The target was a peptidase inhibitor from Streptomyces.

Target sequence: MKLRMLLAGGAATIAAVGLMTAPSSAAAQESTGLQFGRSAQAWDCPQGNVCFYEGADGTGSWCGSASSIPDSGCGIRRSFFNNGYASPGQDHVRVYDYANYGGTMHGCLHYGWAEGRGNFAGAVYIGSYRWGGEC

Starting binder sequence: QSPKEVADIINHKIIKYAKENGGKAENVTKAQLIELLEELIEKADDKKLKKELKSVLKKAKAAGAEPEAVYALIMDADRALMRARRREAAQ

Folding the sequences together gives this model.
């Protein structure tokens, strides 16, 4: 078993070889490991990721990824930050109660609107989420 | 039950209790938390998870019923479950 944190985001070579890796679209569909971080300040979130926080207003530890996650281990979260790159068709995040995009959709986490940051109406369970187009 | 199965059960029940208590997970009561912890401890087969949940249960029985104190303990239990899920996935 490889605990494959797809390092595409963090380990992506800065030396852009001019290869049009379009990494956001391909990586979004190819399962990457869920990442967890300790938040030193509100709204800590690696660029390219969506992050879900234990507390309101981007506080507490976060869980997230640069890719869609069909079975998330994020657990209960209060707030979110879509810190994704501009990528039409791939830069909004849909969040669901259950794995495999099932159950209640908690909403669309828009790219760019309100700087991508917000609070869920109340704490919600992050069962799965996926990147996609405007919603 | 595996950590994933136990985590799925708790999260569905937290959502249910929140709806019963005005739509907010922060409104889960001390009695609901204790009942949930006892069920999770009984069902979990992971020894480290059981120990962590028992610790949270002890705190819950000693804590007051203030919503913020109860919610903090819910988050402690959720963290223990998510850690157990990650340990299982790493095997």
């Amino acid at each position: 078993m490889k605990l494959r944190m797809l390092l595409a985001g963090g380990a992506a070579t800065i030396a852009a070889v001019g290869l049009m890796t379009a990494p956001s679209s391909a990586a979004a569909q190819e399962s990457t490991g869920l990442q967890f971080g300790r938040s030193a300040q509100a709204w800590d979130c690696p660029q390219g990721n969506v992050c879900f926080y234990e507390g309101a207003d981007g506080t507490g530890s976060w869980c997230g990824s640069a890719s869609s996650i069909p079975d998330s281990g994020c657990g209960i979260r209060r707030s979110f930050f879509n810190n994704g790159y501009a990528s039409p068709g791939q830069d909004h995040v849909r969040v669901y109660d259950y794995a495999n995009y099932g159950g209640t959709m908690h909403g669309c986490l828009h790219y760019g609107w309100a700087e991508g940051r917000g609070n869920f109406a109340g704490a919600v369970y992050i069962g799965s989420y996926r990147w996609g187009g405007e919603c | 039950q595996s950590p994933k199965e136990v985590a799925d059960i708790i999260n569905h029940k937290i959502i249910k209790y929140a709806k019963e208590n005005g739509g907010k997970a922060e409104n889960v009561t001390k009695a609901q938390l204790i009942e949930l912890l006892e069920e999770l401890i009984e069902k979990a087969d992971d020894k480290k998870l059981k120990k962590e949940l028992k610790s949270v249960l002890k705190k819950a029985k000693a804590a007051g019923a203030e919503p913020e104190a109860v919610y903090a303990l819910i988050m402690d239990a959720d963290r223990a479950l998510m850690r157990a899920r990650r340990r299982e996935a790493a095997q």

Nothing was measured in the lab: every structure and every effect described here was a computed prediction.

## Variant 1: Arg86→Trp

For the binder in complex with the target, Arg86→Trp was predicted to reduce affinity. Arg86, in the binder's fourth helix, had rested against target Phe36, whereas the variant could not be placed reliably. A flexible, cationic side chain may have suited that aromatic ring better than a rigid indole. The starting design remained the baseline.

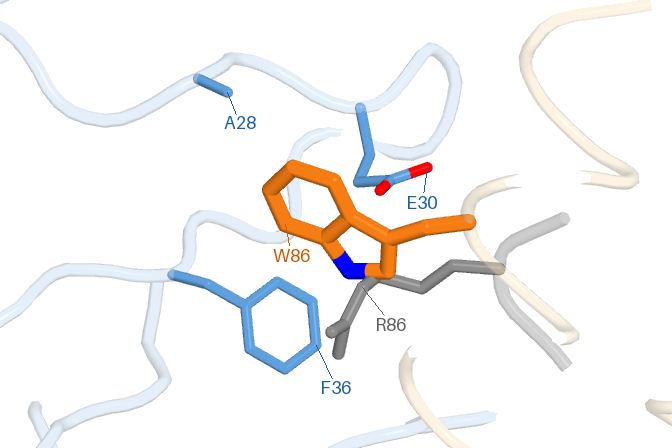
Arg86→Trp near target Ala28, Glu30 and Phe36, with the old side chain in gray, the new one in orange and target residues in blue. Only one of the repeated predictions is pictured each time, with dashes for its possible hydrogen bonds; some don't hold up in repeat predictions, and the text doesn't count them.

## Variant 2: Ile74→Trp

With the mutation Ile74→Trp, predicted binding weakened relative to the baseline. Binder Ile74, also in helix 4, had only grazed target Ile76. The variant's position on the target was uncertain, but that light contact may have left too little room for tryptophan.

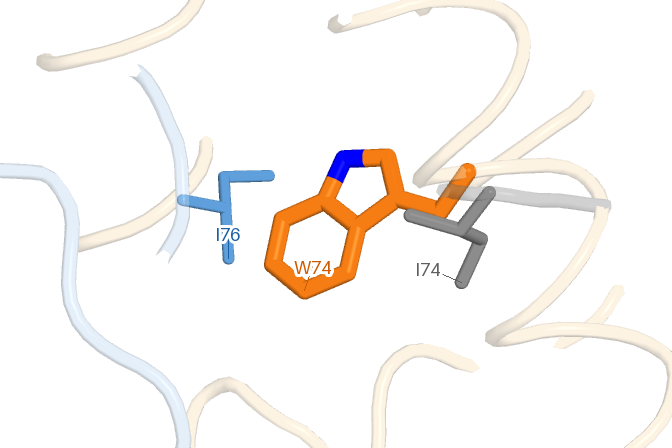
Ile74→Trp beside target Ile76.

## Variant 3: Asp78→Trp

Calculations indicated that Asp78→Trp strongly disfavored complex formation. From helix 4, binder Asp78 had lain against target Gly75 and Ile76 and hydrogen-bonded to the Ile76 backbone. No dependable complex emerged with tryptophan, which probably sacrificed that bond while crowding the target loop.

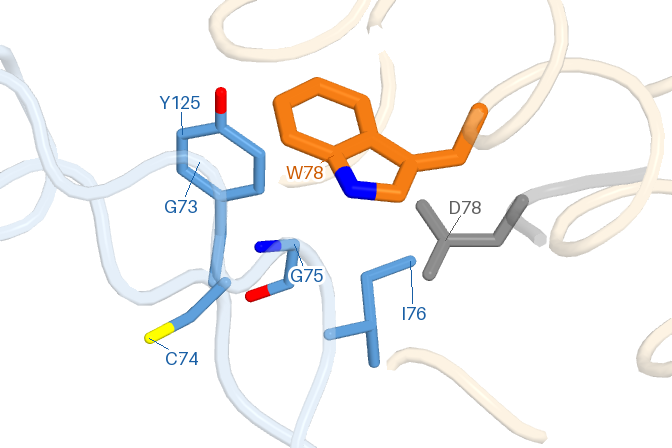
Asp78→Trp with target Gly73, Cys74, Gly75, Ile76 and Tyr125.

## Variant 4: Asp78→Arg

When Asp78→Arg was applied to the binder, contact with the target was expected to weaken sharply. Again the contacts with target Gly75 and Ile76 gave way to an uncertain placement. Arginine is long and donates hydrogen bonds where aspartate accepts them, so polarity alone appeared insufficient.

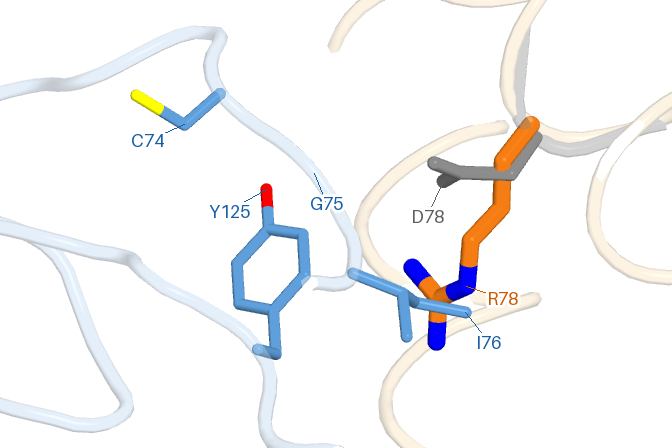
Asp78→Arg laid onto the baseline pose, with target Cys74, Gly75, Ile76 and Tyr125.

## Variant 5: Tyr71→Gln

In the modelled complex, Tyr71→Gln was a strongly affinity-reducing change. The ring of binder Tyr71, in helix 4, had packed against target Ala123, and the glutamine variant had no well-defined binding mode. A flexible amide was probably a poor substitute for a broad ring over alanine's methyl group.

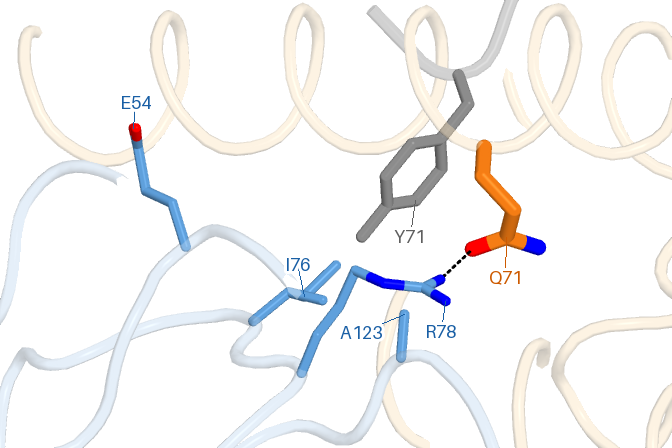
Tyr71→Gln among target Glu54, Ile76, Arg78 and Ala123.

## Variant 6: Asp8→Trp

The mutation Asp8→Trp left predicted binding about level with the baseline. Neither residue at this site in binder helix 1 made lasting contact with the target, so the added hydrophobic surface apparently had nothing to cover. The mutation was not kept.

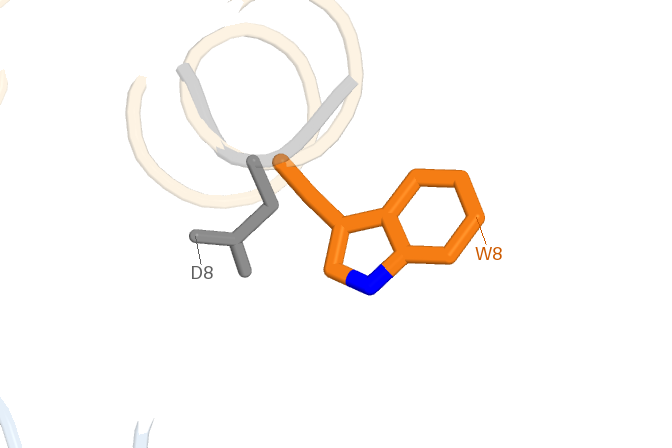
Asp8→Trp with the old binder laid onto the new pose and no target residue close enough to draw.

## Variant 7: Met82→Tyr

According to the calculations, Met82→Tyr heavily disfavored the complex. Binder Met82, in helix 4, had stretched across target Gly73, Cys74 and Gly75; with tyrosine, no trustworthy arrangement was found. Glycines offer only backbone, and a pliable methionine could plausibly follow that surface more closely than a stiff ring.

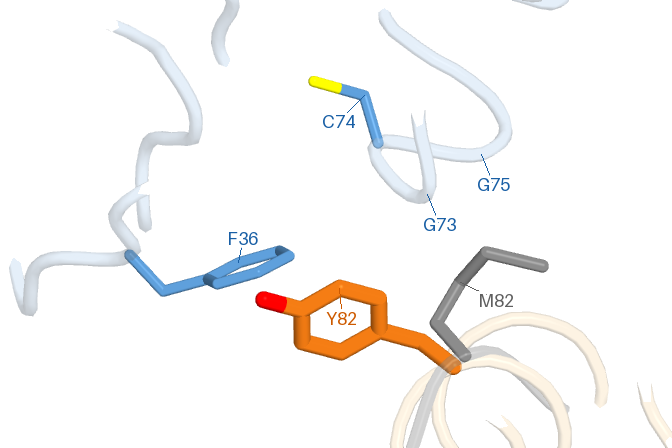
Met82→Tyr laid onto the baseline pose, with target Phe36, Gly73, Cys74 and Gly75.

## Variant 8: Lys4→His

With Lys4→His applied, binding was expected to persist essentially unchanged. In helix 1, binder Lys4 had formed a salt bridge with target Asp71, and histidine made a hydrogen bond to the same residue. The charge pair therefore seemed dispensable, but without a gain the baseline kept lysine.

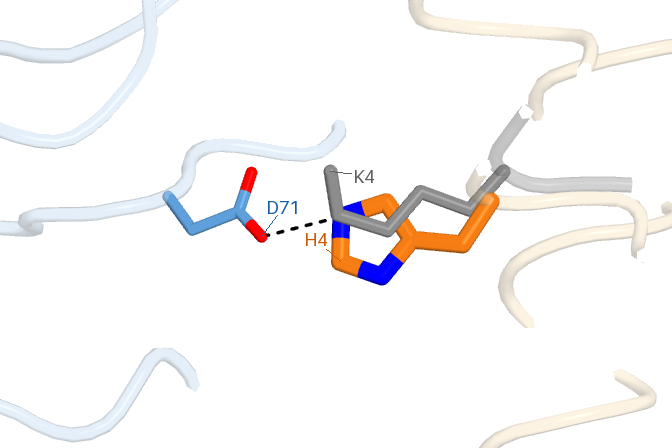
Lys4→His beside target Asp71.

## Variant 9: Arg85→Lys

Arg85→Lys was modelled as an affinity-neutral change. Binder Arg85, in helix 4, had made a salt bridge with target Asp71 and a hydrogen bond to the backbone of target Ser72. Lysine preserved only the salt bridge, suggesting that the backbone bond added little. Arginine stayed in the baseline.

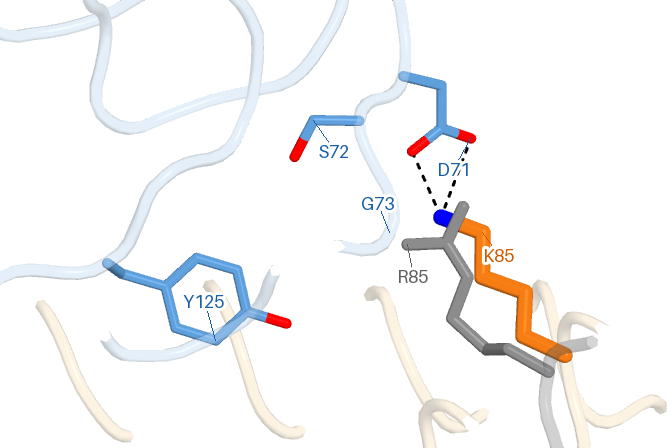
Arg85→Lys with target Asp71, Ser72, Gly73 and Tyr125.

## Variant 10: Asp78→Phe

For Asp78→Phe, the computed call was much weaker binding than the baseline. The variant could not be positioned with confidence. A phenyl ring cannot reproduce aspartate's hydrogen bond to the target Ile76 backbone, and it may also have been too bulky beside target Gly75.

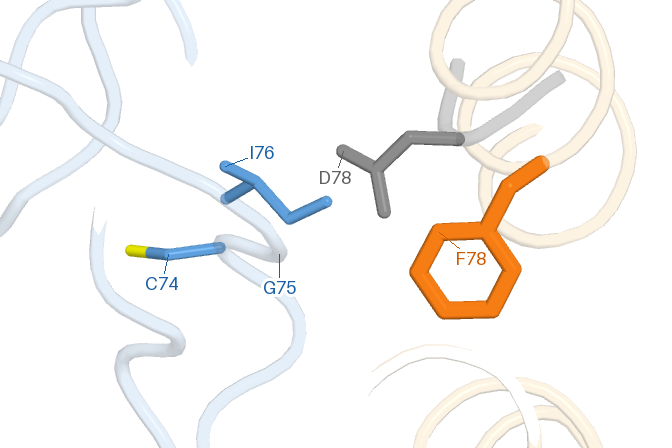
Asp78→Phe laid onto the baseline pose, with target Cys74, Gly75 and Ile76.

## Variant 11: Asp78→Ser

Calculations indicated that Asp78→Ser disfavored complex formation. Its contacts were also unresolved, although the loss was smaller than with tryptophan, arginine or phenylalanine. Together, these mutations suggested that a small side chain avoided crowding target Gly75 and Ile76, but that serine lacked the reach or hydrogen bonding of the carboxylate.

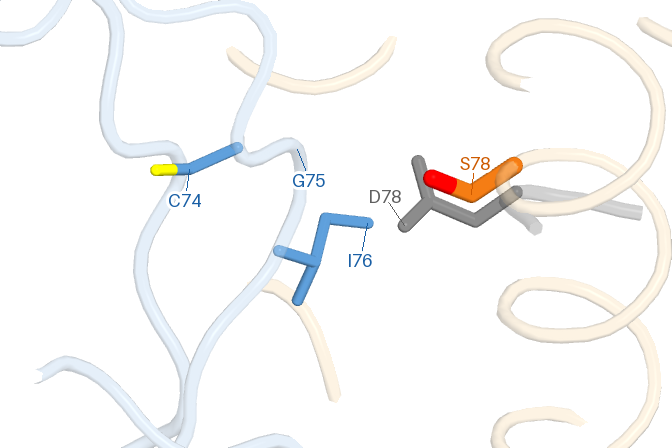
Asp78→Ser beside target Cys74, Gly75 and Ile76.

## Variant 12: Tyr71→Phe

When Tyr71→Phe was applied, contact with the target was predicted to strengthen. Phenylalanine kept tyrosine's contact with target Ala123 and also reached target Ile76, while binder Glu26 gained packing against Ala123. Removing the hydroxyl may have let the ring settle better on this nonpolar patch. The variant became the baseline.

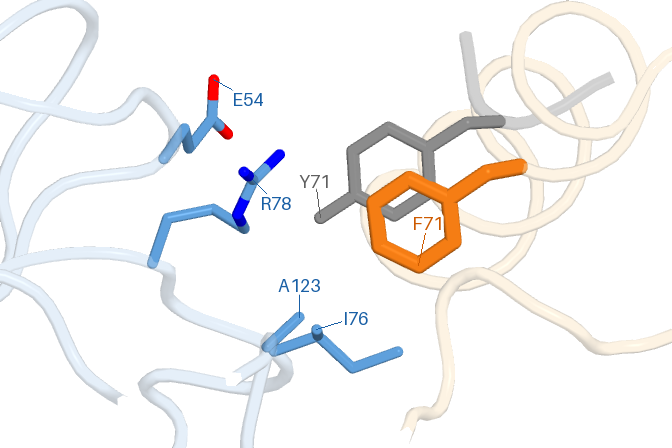
Tyr71→Phe among target Glu54, Ile76, Arg78 and Ala123.

## Variant 13: Phe71→Met

In complex with the target, the Phe71→Met variant was predicted to have greatly reduced affinity. The ring had covered target Ile76 and Ala123, whereas methionine yielded no reliable complex. Alongside the glutamine result, this implied a need for a flat aromatic shape beyond hydrophobicity alone. Binder Phe71 was retained.

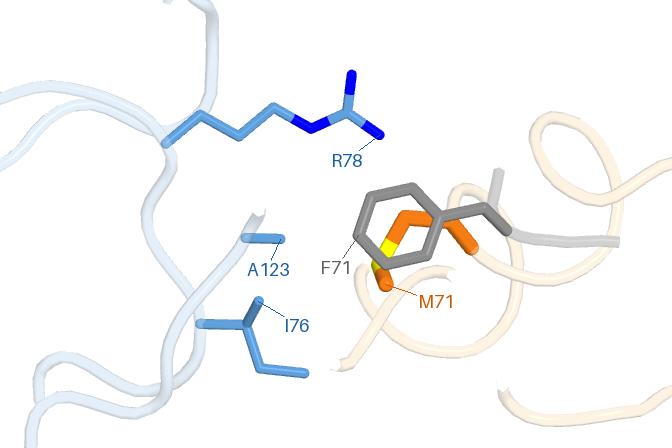
Phe71→Met with target Ile76, Arg78 and Ala123.

## Variant 14: Ile10→Lys

With Ile10→Lys, computed binding fell below the baseline. Binder Ile10, in helix 1, had packed against target Tyr125. Lysine only brushed target Ile76 and Tyr125, and binder Asn11 lost its packing against target Tyr98. A charged side chain was probably ill suited to this largely hydrophobic spot.

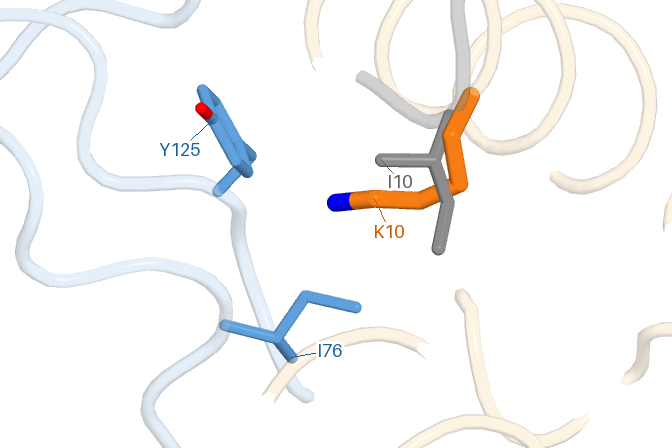
Ile10→Lys near target Ile76 and Tyr125.

## Variant 15: Ile10→Phe

Ile10→Phe was calculated to favor complex formation. Where isoleucine had engaged target Tyr125, phenylalanine spanned both Tyr125 and target Ile76. Binder Ile14 lost its own contact with Ile76, but the ring's wider nonpolar coverage apparently outweighed that. Phe10 joined Phe71 in the baseline.

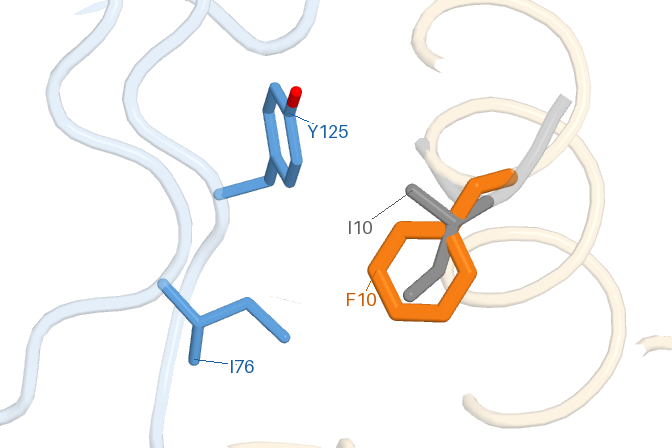
Ile10→Phe near target Ile76 and Tyr125.

## Variant 16: Ala25→Ile

With Ala25→Ile in place, contact with the target was expected to strengthen greatly. Ala25, in a binder loop, had scarcely reached target Ala123, while isoleucine packed against target Ile76, Ala123 and Val124. The branched side chain likely filled an underpacked hydrophobic space, although binder Met75 lost contact with target Glu54. The mutation was carried forward.

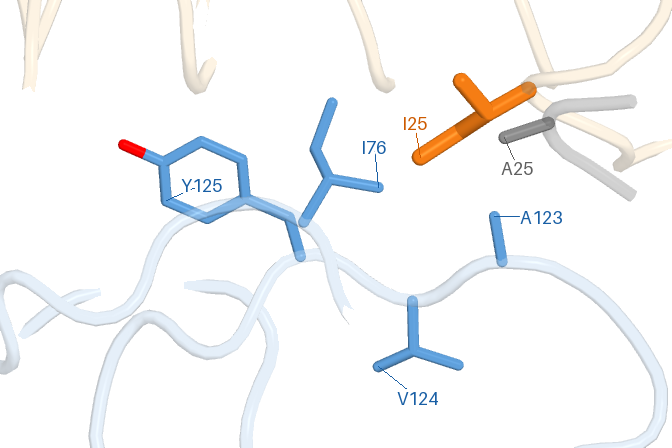
Ala25→Ile with target Ile76, Ala123, Val124 and Tyr125.

## Variant 17: Lys4→Leu

Lys4→Leu was predicted to be an affinity-neutral change. Leucine gave up the salt bridge with target Asp71 and made only glancing contact. As with histidine, the bridge seemed to matter little, perhaps because binder Arg85 also paired with Asp71. The baseline was unchanged.

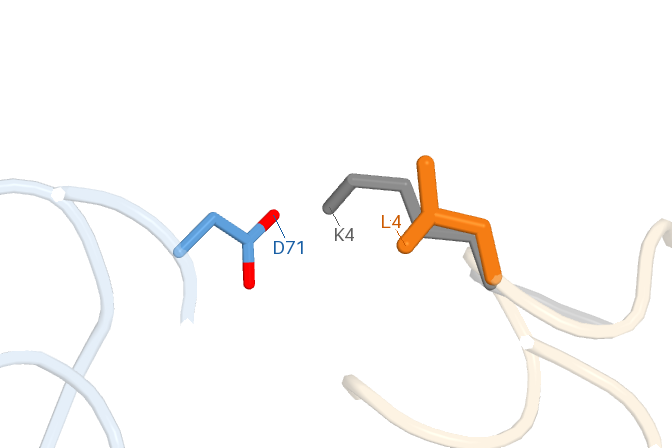
Lys4→Leu beside target Asp71.

## The final design

The best design combined Ile10→Phe, Ala25→Ile and Tyr71→Phe. It ranked far above the start in predicted binding, and its interface was modelled with confidence.

Final binder sequence: QSPKEVADIFNHKIIKYAKENGGKIENVTKAQLIELLEELIEKADDKKLKKELKSVLKKAKAAGAEPEAVFALIMDADRALMRARRREAAQ

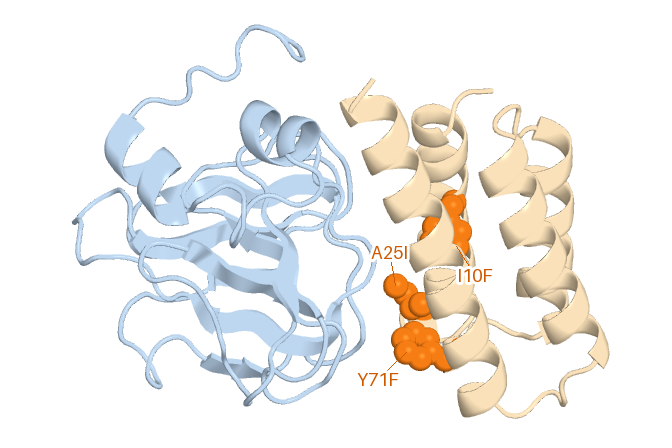
The whole final complex, with the target in pale blue, the binder in pale orange and the side chains that differ from the start as orange spheres.

## What the predictions favored

The predictions favored hydrophobic coverage of target Ile76, Ala123, Val124 and Tyr125. On the binder, that meant isoleucine at position 25, the largest gain, and phenylalanine at 10 and 71. Lysine at 10 and the nonaromatic residues tried at 71 were disfavored.

Along the target loop from Gly73 to Ile76, they favored a short, hydrogen-bonding aspartate at binder position 78 and a flexible methionine at 82. The changes to avoid were all four replacements of Asp78, especially the large ones, along with tyrosine at 82 and tryptophan at 74 or 86.

Around this core, binder Asn11, His12 and Ile15 met target Asp97 or Tyr98, and binder Glu26 and Arg79 formed salt bridges with target Arg78 and Glu54, respectively. None of these was mutated, so their individual worth remained unknown. Binder position 85 accepted either arginine or lysine opposite target Asp71, and the mutations tried at 4 and 8 made little predicted difference.